Researcher: The binder, an antibody Fv, covers a surface of loops, strands and helix on a DUF3024 domain-containing protein from Alphaproteobacteria.

The target sequence is: MYDLRMLYDETVARIEAFDDANGGGVGSYKNKGSCHLYLLETEAPIARLKPTGNGDEVRLGYWSHRRKWEDIDDMGGVVMPLDDALEFIANEAIFWTWT

The starting design is: VH: QVQLQESGPGLVKPSETLSLTCAVSGYPSLKGVVFGWIRQPPGKGLEWIGSIIANGNANYNPSLKSRVTISVDTSKNQFSLKLSSVTAADTAVYYCAGGLLFKPGSLNWGQGTLVTVSS VL: QSVLTQPPSVSAAPGQKVTISCSGSSSNVNLSGVSWYQQLPGTAPKKLIYDVKYRPSGIPDRFSGSKSGTSATLGITGLQTGDEADYYCGTLDSNKNLVFGGGTKLEIK

Modelled complex:
């Protein structure tokens, strides 16, 4: 029997908890170590969270007009702890452009 | 139309704090912008110092992190650099810059200001 | 020095083509998001290329970028005397910090 904690993703669980506390409706999936946020109703992309390897810090990415996930490019991009990133995404209208 | 302009003392004594301000204009809102500082020693290459966004979240080059503070004052449309305990190795042209978060290649640079660290 | 290696200089005649290379000095440098910057004499740098191959608005298509393995390349065709400048590559290192190459001086002879 596999240890279920080996299949548990703490980052995804924290994202789901934040979403539940803020009205729900946001899904997430992992791809190549990054978490991708999308609107459950429409599948519209919201944001990408790429772990930096330093604690719970994530690098923010977005769905571009080139129809791909991209990091914010300039000045080394935008990096912050996960809960700060979720709060920032929730409060920045630009992440909801495709919804 | 976007303009960034560095200001501050051009001469700083060793062991003191280098302090610069960047005045920003031409952005509709500072909330959609990442700001940063880059330096270039005379005749040498570029070195990233750090960045900041309007909510105060900042990121720093690890080689400088223990000596660097970047701050933003949205009421004044300014952001700043403080670099403590300077030596002659900190002599450089200091550039401020800003880029729109979701517009790659939107980076605008100030003209740069030379800061000399000398007794 | 820099963790990104560029040749110190390259030269070519007007109308010709030149390439400028940018290599990681170790396996801990990722070039997947590399940018290129032009610094004309006495001016601030300007971004020419981002994310390996894309040009910002206003950059002519005679500037191009590519990547192979641990090396990135800036290509400039139809060289003009106004292209004489220092050229820098920049990318994220393994710790996600922005690093620049040492720069390449392009001379137009």
């Amino acid at each position: 029997m596999y240890d279920l904690r080996m299949l548990y993703d703490e980052t995804v669980a924290r994202i789901e908890a934040f979403d539940d506390a803020n009205g729900g409706g946001v899904g997430s999936y992992k791809n190549k170590g990054s978490c991708h946020l999308y609107l459950l109703e429409t599948e519209a992309p919201i944001a990408r969270l790429k772990p930096t390897g330093n604690g719970d810090e994530v690098r923010l990415g977005y769905w571009s007009h080139r129809r791909k996930w991209e990091d914010i490019d300039d000045m080394g991009g935008v990096v912050m702890p996960l809960d700060d990133a979720l709060e920032f995404i929730a409060n920045e209208a630009i992440f909801w452009t495709w919804t | 139309q976007v303009q960034l302009q560095e200001s501050g003392p051009g001469l700083v004594k060793p062991s003191e704090t280098l302090s610069l301000t960047c005045a920003v204009s031409g952005y509709p809102s500072l909330k959609g912008v990442v700001f940063g500082w880059i330096r270039q020693p005379p005749g040498k290459g570029l070195e990233w110092i750090g960045s900041i966004i309007a909510n105060g979240n900042a990121n720093y080059n690890p080689s400088l992190k223990s000596r660097v503070t970047i701050s933003v004052d949205t009421s004044k449309n300014q952001f700043s650099l403080k670099l403590s305990s300077v030596t002659a190795a900190d002599t450089a042209v200091y550039y401020c810059a800003g880029g729109l978060l979701f517009k790659p290649g939107s980076l605008n640079w100030g003209q740069g200001t030379l800061v000399t660290v000398s007794s | 020095q820099s963790v990104l290696t560029q040749p110190p200089s390259v030269s070519a005649a007007p109308g010709q083509k030149v390439t400028i290379s940018c290599s990681g000095s170790s396996s801990n440098v990722n070039l997947s998001g590399v940018s290129w910057y032009q610094q004309l004499p006495g001016t601030a740098p300007k971004k020419l290329i981002y994310d390996v191959k894309y040009r910002p608005s206003g950059i002519p298509d005679r500037f191009s970028g590519s990547k192979s393995g641990t090396s990135a390349t800036l290509g400039i065709t139809g060289l003009q005397t106004g292209d004489e400048a220092d050229y820098y590559c920049g990318t994220l290192d393994s710790n996600k910090n922005l690093v620049f190459g040492g720069g390449t001086k392009l001379e137009i002879k």

Modeller: Numbering is sequential along each chain, and residues without a VH or VL label are the target's. Loop residue M75 sits among side chains from both binder chains, VH covers hydrophobic I72, V78, F88, I94 and F95, and VL meets charged R59, R66, K68 and D74. All structures and outcomes here are computed, not measured.

Researcher: With the start as the reference, what do VH I53D, N59V and F102Y do?

Modeller: Computed binding goes down sharply, and no reliable pose emerges. In CDR-H2, VH I53 lies against V78 and F88, and VH N59 against V79; in CDR-H3, VH F102 meets Y62, I72, I94 and F95. A charge and a hydroxyl may suit those greasy surfaces poorly.

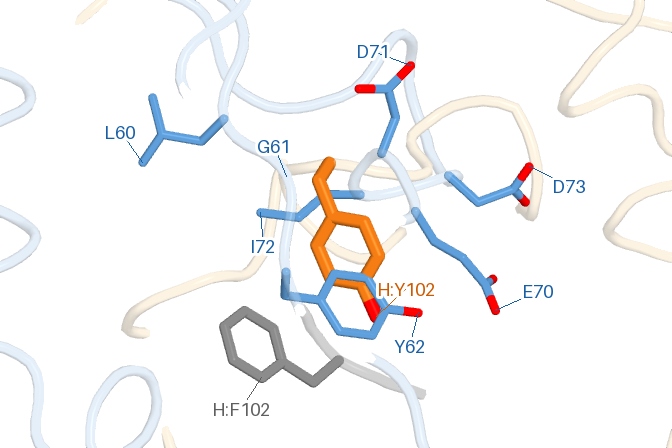
VH F102Y is overlaid on the reference pose near Y62 and I72, with the old side chain gray, the new orange and target residues blue. Throughout, dashed lines are the polar contacts of just the one model drawn; a bond that most other predictions lack is treated as absent in the text.

Researcher: What about VH G36V with VL L98F?

Modeller: This variant underperforms badly in silico, with no dependable pose. VH G36 grazes M75 and VL L98 packs against it, so enlarging both plausibly crowds the methionine.

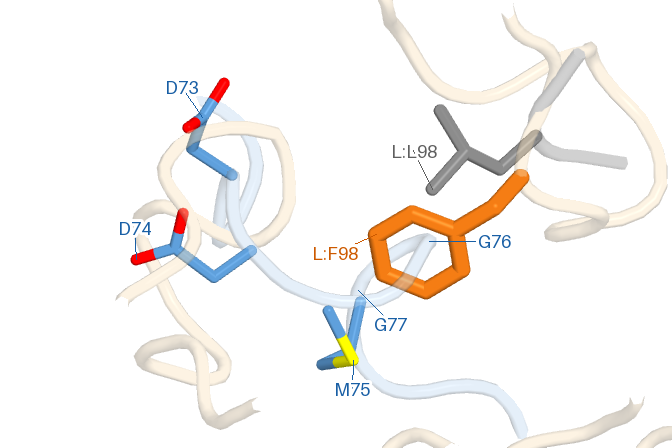
VL L98F is overlaid on the reference pose beside M75 and G76.

Researcher: And VH G36Y, L101W and F102W?

Modeller: They are predicted to impair binding severely, leaving the pose uncertain. VH L101 and F102 both touch I72 in the reference. Two tryptophans there, or a tyrosine beside M75, may be too bulky.

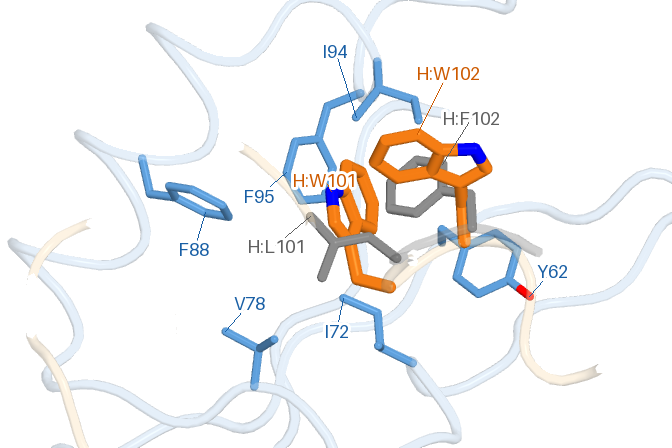
VH L101W and F102W are overlaid on the reference pose near I72, F88 and F95.

Researcher: How does VH L101F with VL L31I fare?

Modeller: It is a far better predicted binder and becomes the reference. VH L101 reaches only I72, whereas phenylalanine adds V78 and F88. VH N55 also gains F88 and VH N57 hydrogen-bonds to the V79 backbone, though VH F102 loses I72. Neither residue at VL 31 makes steady contact, so the ring's wider hydrophobic coverage is the likelier cause, though it is not isolated.

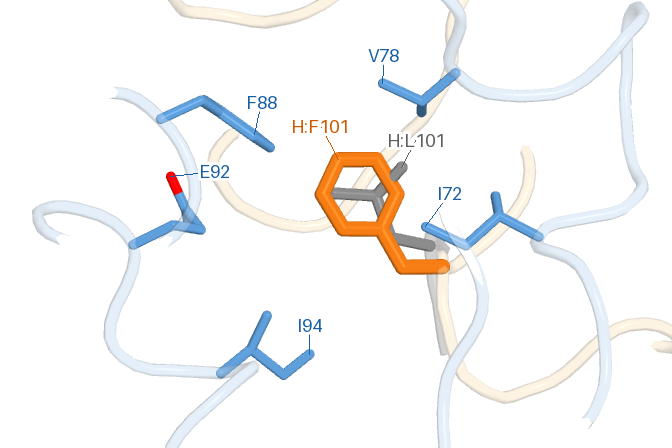
VH L101F is shown with I72, V78 and F88.

Researcher: What happens with VL Y50E and D51W?

Modeller: The pair is computed to be strongly unfavorable, without a credible pose. VL Y50 skims R66, E70 and D73, and VL D51 now only brushes K68. Glutamate could repel the acids, and tryptophan may not fit this polar edge.

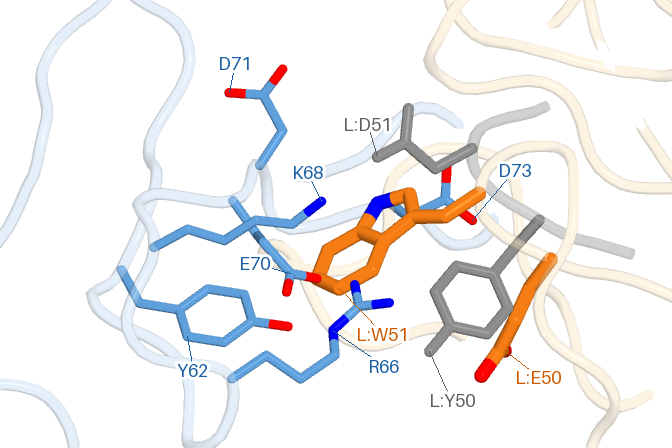
VL Y50E and D51W are overlaid on the reference pose near R66, K68, E70 and D73.

Researcher: And VH F102L with S106H?

Modeller: Computed binding goes down. VH L102 keeps Y62 and I94 but loses F95, while VH H106 gives up serine's faint contact with D74. VH F101 picks up I94, but that apparently does not replace the lost aromatic packing.

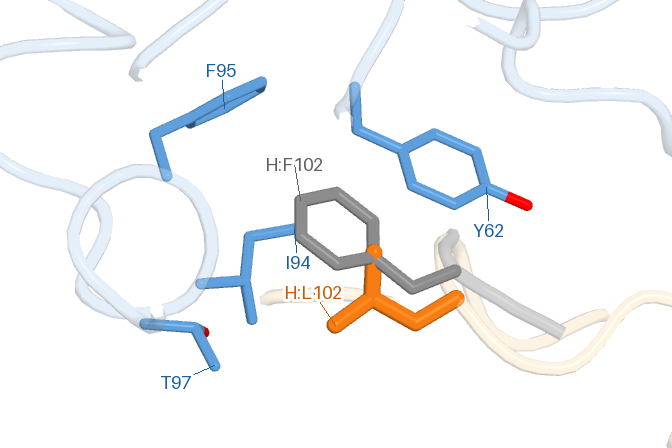
VH F102L is shown with Y62, I94 and F95.

Researcher: What of VH F35S and G36Q with VL D51G?

Modeller: That is a much poorer predicted binder, with no trustworthy pose. The old residues only graze the target, the VH pair at M75 and VL D51 at K68, so lost contacts explain little. Glutamine may crowd M75, or removing phenylalanine may unsettle the VH core.

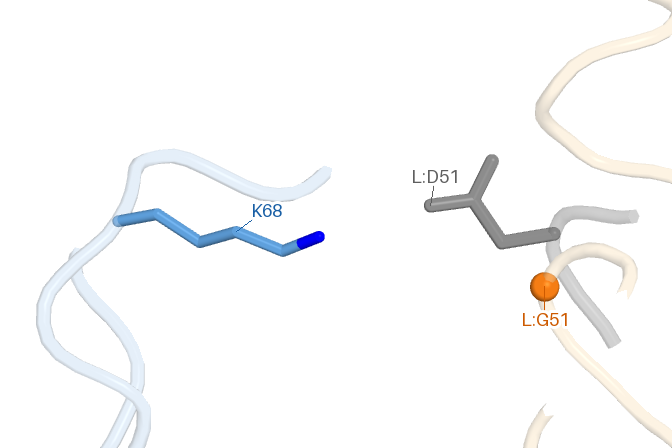
VL D51G is overlaid on the reference pose near K68.

Researcher: How about VH N55L and VL L92S?

Modeller: Together they underperform heavily in silico, and the pose is unresolved. VH N55 rests on F88, and VL L92, in CDR-L3, on R59 and G76. Serine may be too short to keep that packing, but either change could be responsible.

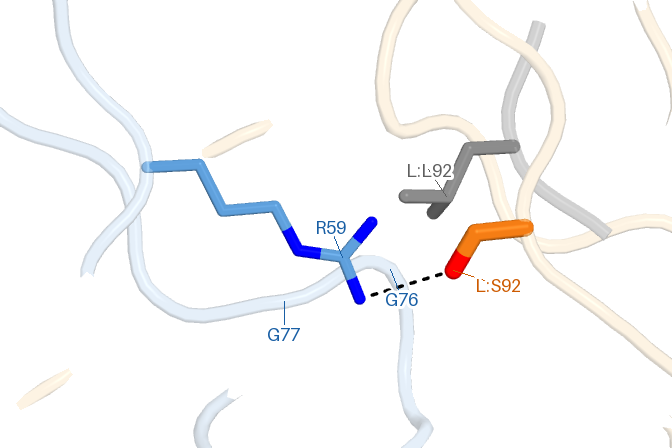
VL L92S is shown with R59, G76 and G77.

Researcher: What do VH G32F, S51K and N57Y give?

Modeller: They are predicted to impair binding greatly. VH F32 reaches F88 and E92, and VH K51 forms a salt bridge with D73 and hydrogen bonds to the M75 and G77 backbone, where the small originals hardly touch. But VH Y57 loses the V79 hydrogen bond and M80 packing, and the pose shifts, taking VH I53 off V78 and F88. The new contacts seem to cost the existing fit.

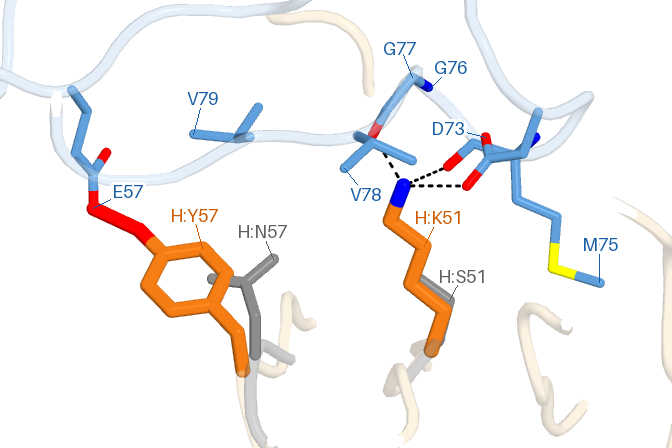
VH S51K and N57Y appear near D73, M75 and V79, with the old binder overlaid on the new pose.

Researcher: And VH L107M with VL Y54L?

Modeller: Computed binding falls steeply. VH M107 keeps M75 but loses D74, and VL L54 keeps R66 but lacks tyrosine's hydrogen bond to K68. The binder shifts, gaining backbone hydrogen bonds at M75 and G76 while losing two at V79, apparently a poor exchange.

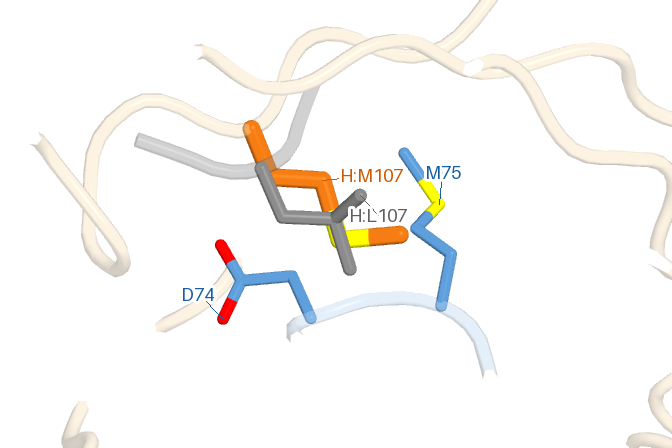
VH L107M is shown with D74 and M75.

Researcher: What about VH L100P with VL D51S and L92Y?

Modeller: This variant outperforms the reference in silico and replaces it. VL Y92 keeps leucine's contacts with R59 and G76, adds D71 and D73, and hydrogen-bonds to D71. The other two positions have little target contact before or after. The tyrosine's reach and hydroxyl plausibly outweigh losses elsewhere, including the VL K47 salt bridge with D73, though the three changes are not separated.

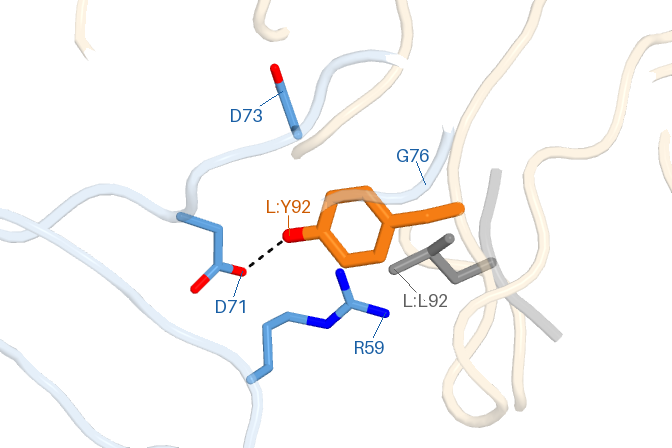
VL L92Y is shown with R59, D71, D73 and G76.

Researcher: How do VH G32L and V34I compare?

Modeller: They are computed to be unfavorable. VH L32 trades glycine's backbone hydrogen bond to E92 for packing on F88, E92 and I94, and VH I34 extends beyond M75 to D74, G77 and V78. Yet VH I53 and N55 both lose F88, suggesting that the added bulk displaces useful neighbors.

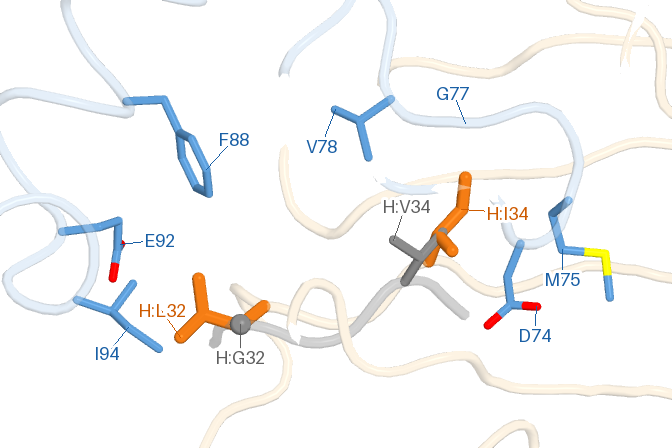
VH G32L and V34I are shown with M75, V78, F88 and E92.

Researcher: And VH K31H with A58T?

Modeller: Computed binding goes up, making this the reference. In CDR-H1, VH K31 only brushes N91 and E92, whereas histidine packs against E92 and hydrogen-bonds to it. VH 58 has no steady contact either way, so histidine is the likelier contributor. VH F101 also gains F95, while VL Y92 loses some packing but still hydrogen-bonds to D71.

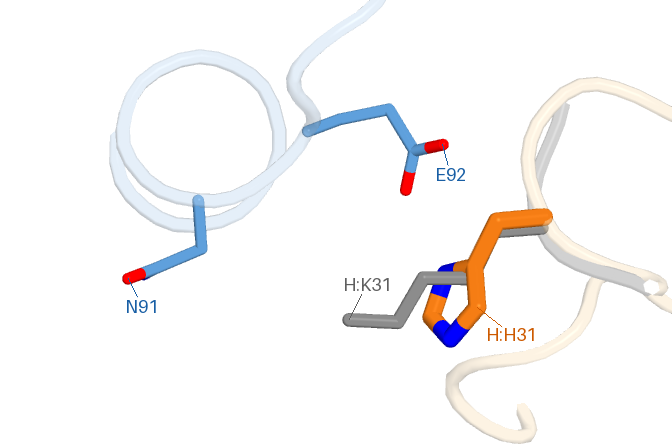
VH K31H is shown with N91 and E92.

Researcher: What follows from VH G99K and VL Y92T?

Modeller: The result is a far poorer predicted binder. VH K99 packs against D74, which glycine only skims, but forms no salt bridge. VL T92 touches just G76, losing R59 and the hydrogen bonds to K50 and D71, probably because it is too short. The pose moves, breaking hydrogen bonds to E92 and V79.

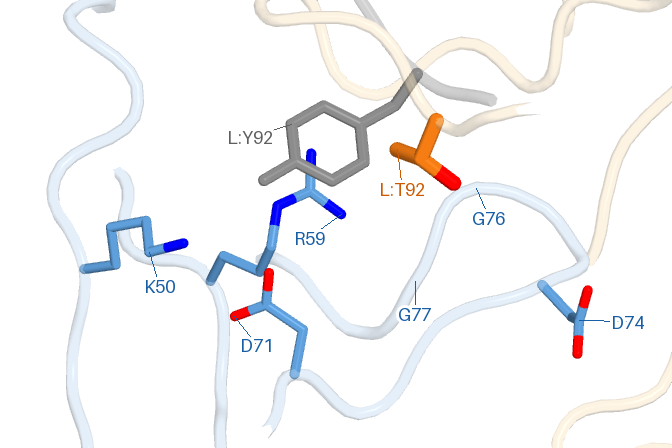
VL Y92T is shown with K50, R59, D71 and G76.

Researcher: What about VH G36I with VL Y92F and L98F?

Modeller: They underperform by a wide margin in silico, with no convincing pose. VL F92 lacks the hydroxyl that bonds to K50 and D71, and the other changes add bulk around M75. Every variant replacing VH G36 fares badly, hinting at tight space, though each carries other changes too.

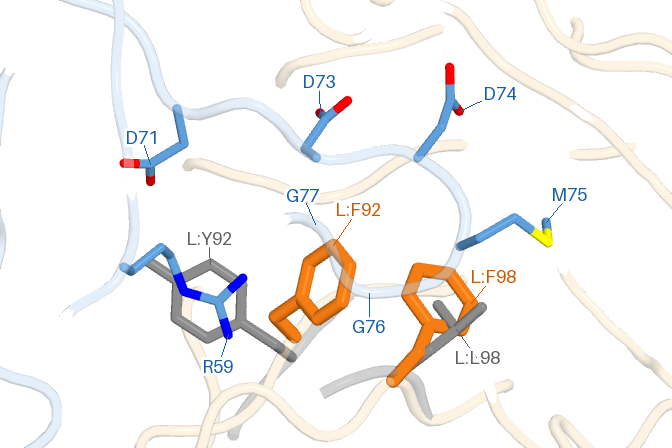
VL Y92F and L98F are overlaid on the reference pose near R59, D71 and M75.

Researcher: And VH S51G with VL Y50T and Y92R?

Modeller: These are computed to be highly unfavorable. VL R92 makes salt bridges with D71 and D73, but loses the K50 hydrogen bond and sits near positive R59, which may repel it. The other changes remove light contacts with G77 and R66. The pose shifts, and VH F101 loses E92 and F95.

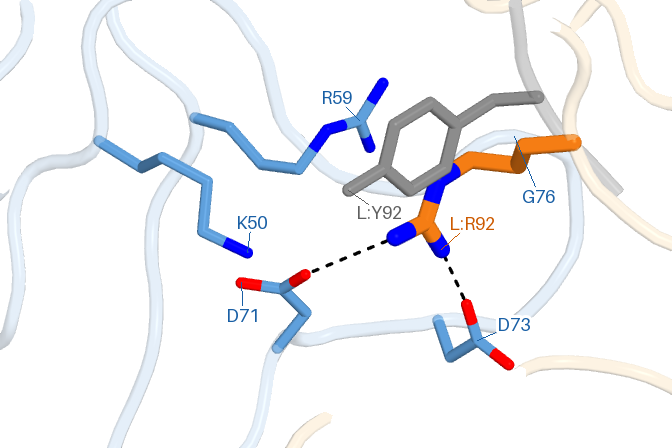
VL Y92R is shown with K50, R59, D71 and D73.

Researcher: Which design comes out best overall?

Modeller: The one carrying VH K31H, A58T, L100P and L101F with VL L31I, D51S and L92Y. It is a far better predicted binder than the start, with a confidently modelled interface.

Its sequence is: VH: QVQLQESGPGLVKPSETLSLTCAVSGYPSLHGVVFGWIRQPPGKGLEWIGSIIANGNTNYNPSLKSRVTISVDTSKNQFSLKLSSVTAADTAVYYCAGGPFFKPGSLNWGQGTLVTVSS VL: QSVLTQPPSVSAAPGQKVTISCSGSSSNVNISGVSWYQQLPGTAPKKLIYSVKYRPSGIPDRFSGSKSGTSATLGITGLQTGDEADYYCGTYDSNKNLVFGGGTKLEIK

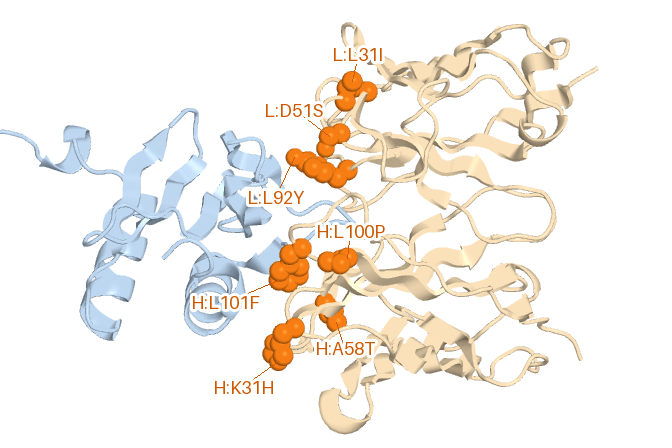
The final complex shows the target pale blue, the binder pale orange and side chains differing from the start as orange spheres.

Researcher: What does this target want from a binder?

Modeller: The predictions favor a snug, mostly aliphatic pocket for M75, lined by VH V34, I38, A97 and L107 and VL L98, with glycine kept at VH 36. They favor phenylalanines at VH 101 and 102, plus VH I53, over the hydrophobic patch spanning I72, V78, F88, I94 and F95. At the rim, they favor polar partners: VH H31 and the VH G32 backbone for E92, VH N59 for the V79 backbone, VL K47 for D74, and VL Y92 for K50 and D71.

Since the changes come in groups, the cautions are inferences: avoid bulk around M75, charge on the hydrophobic patch, short or positive side chains at VL 92, and new contacts that dislodge established ones.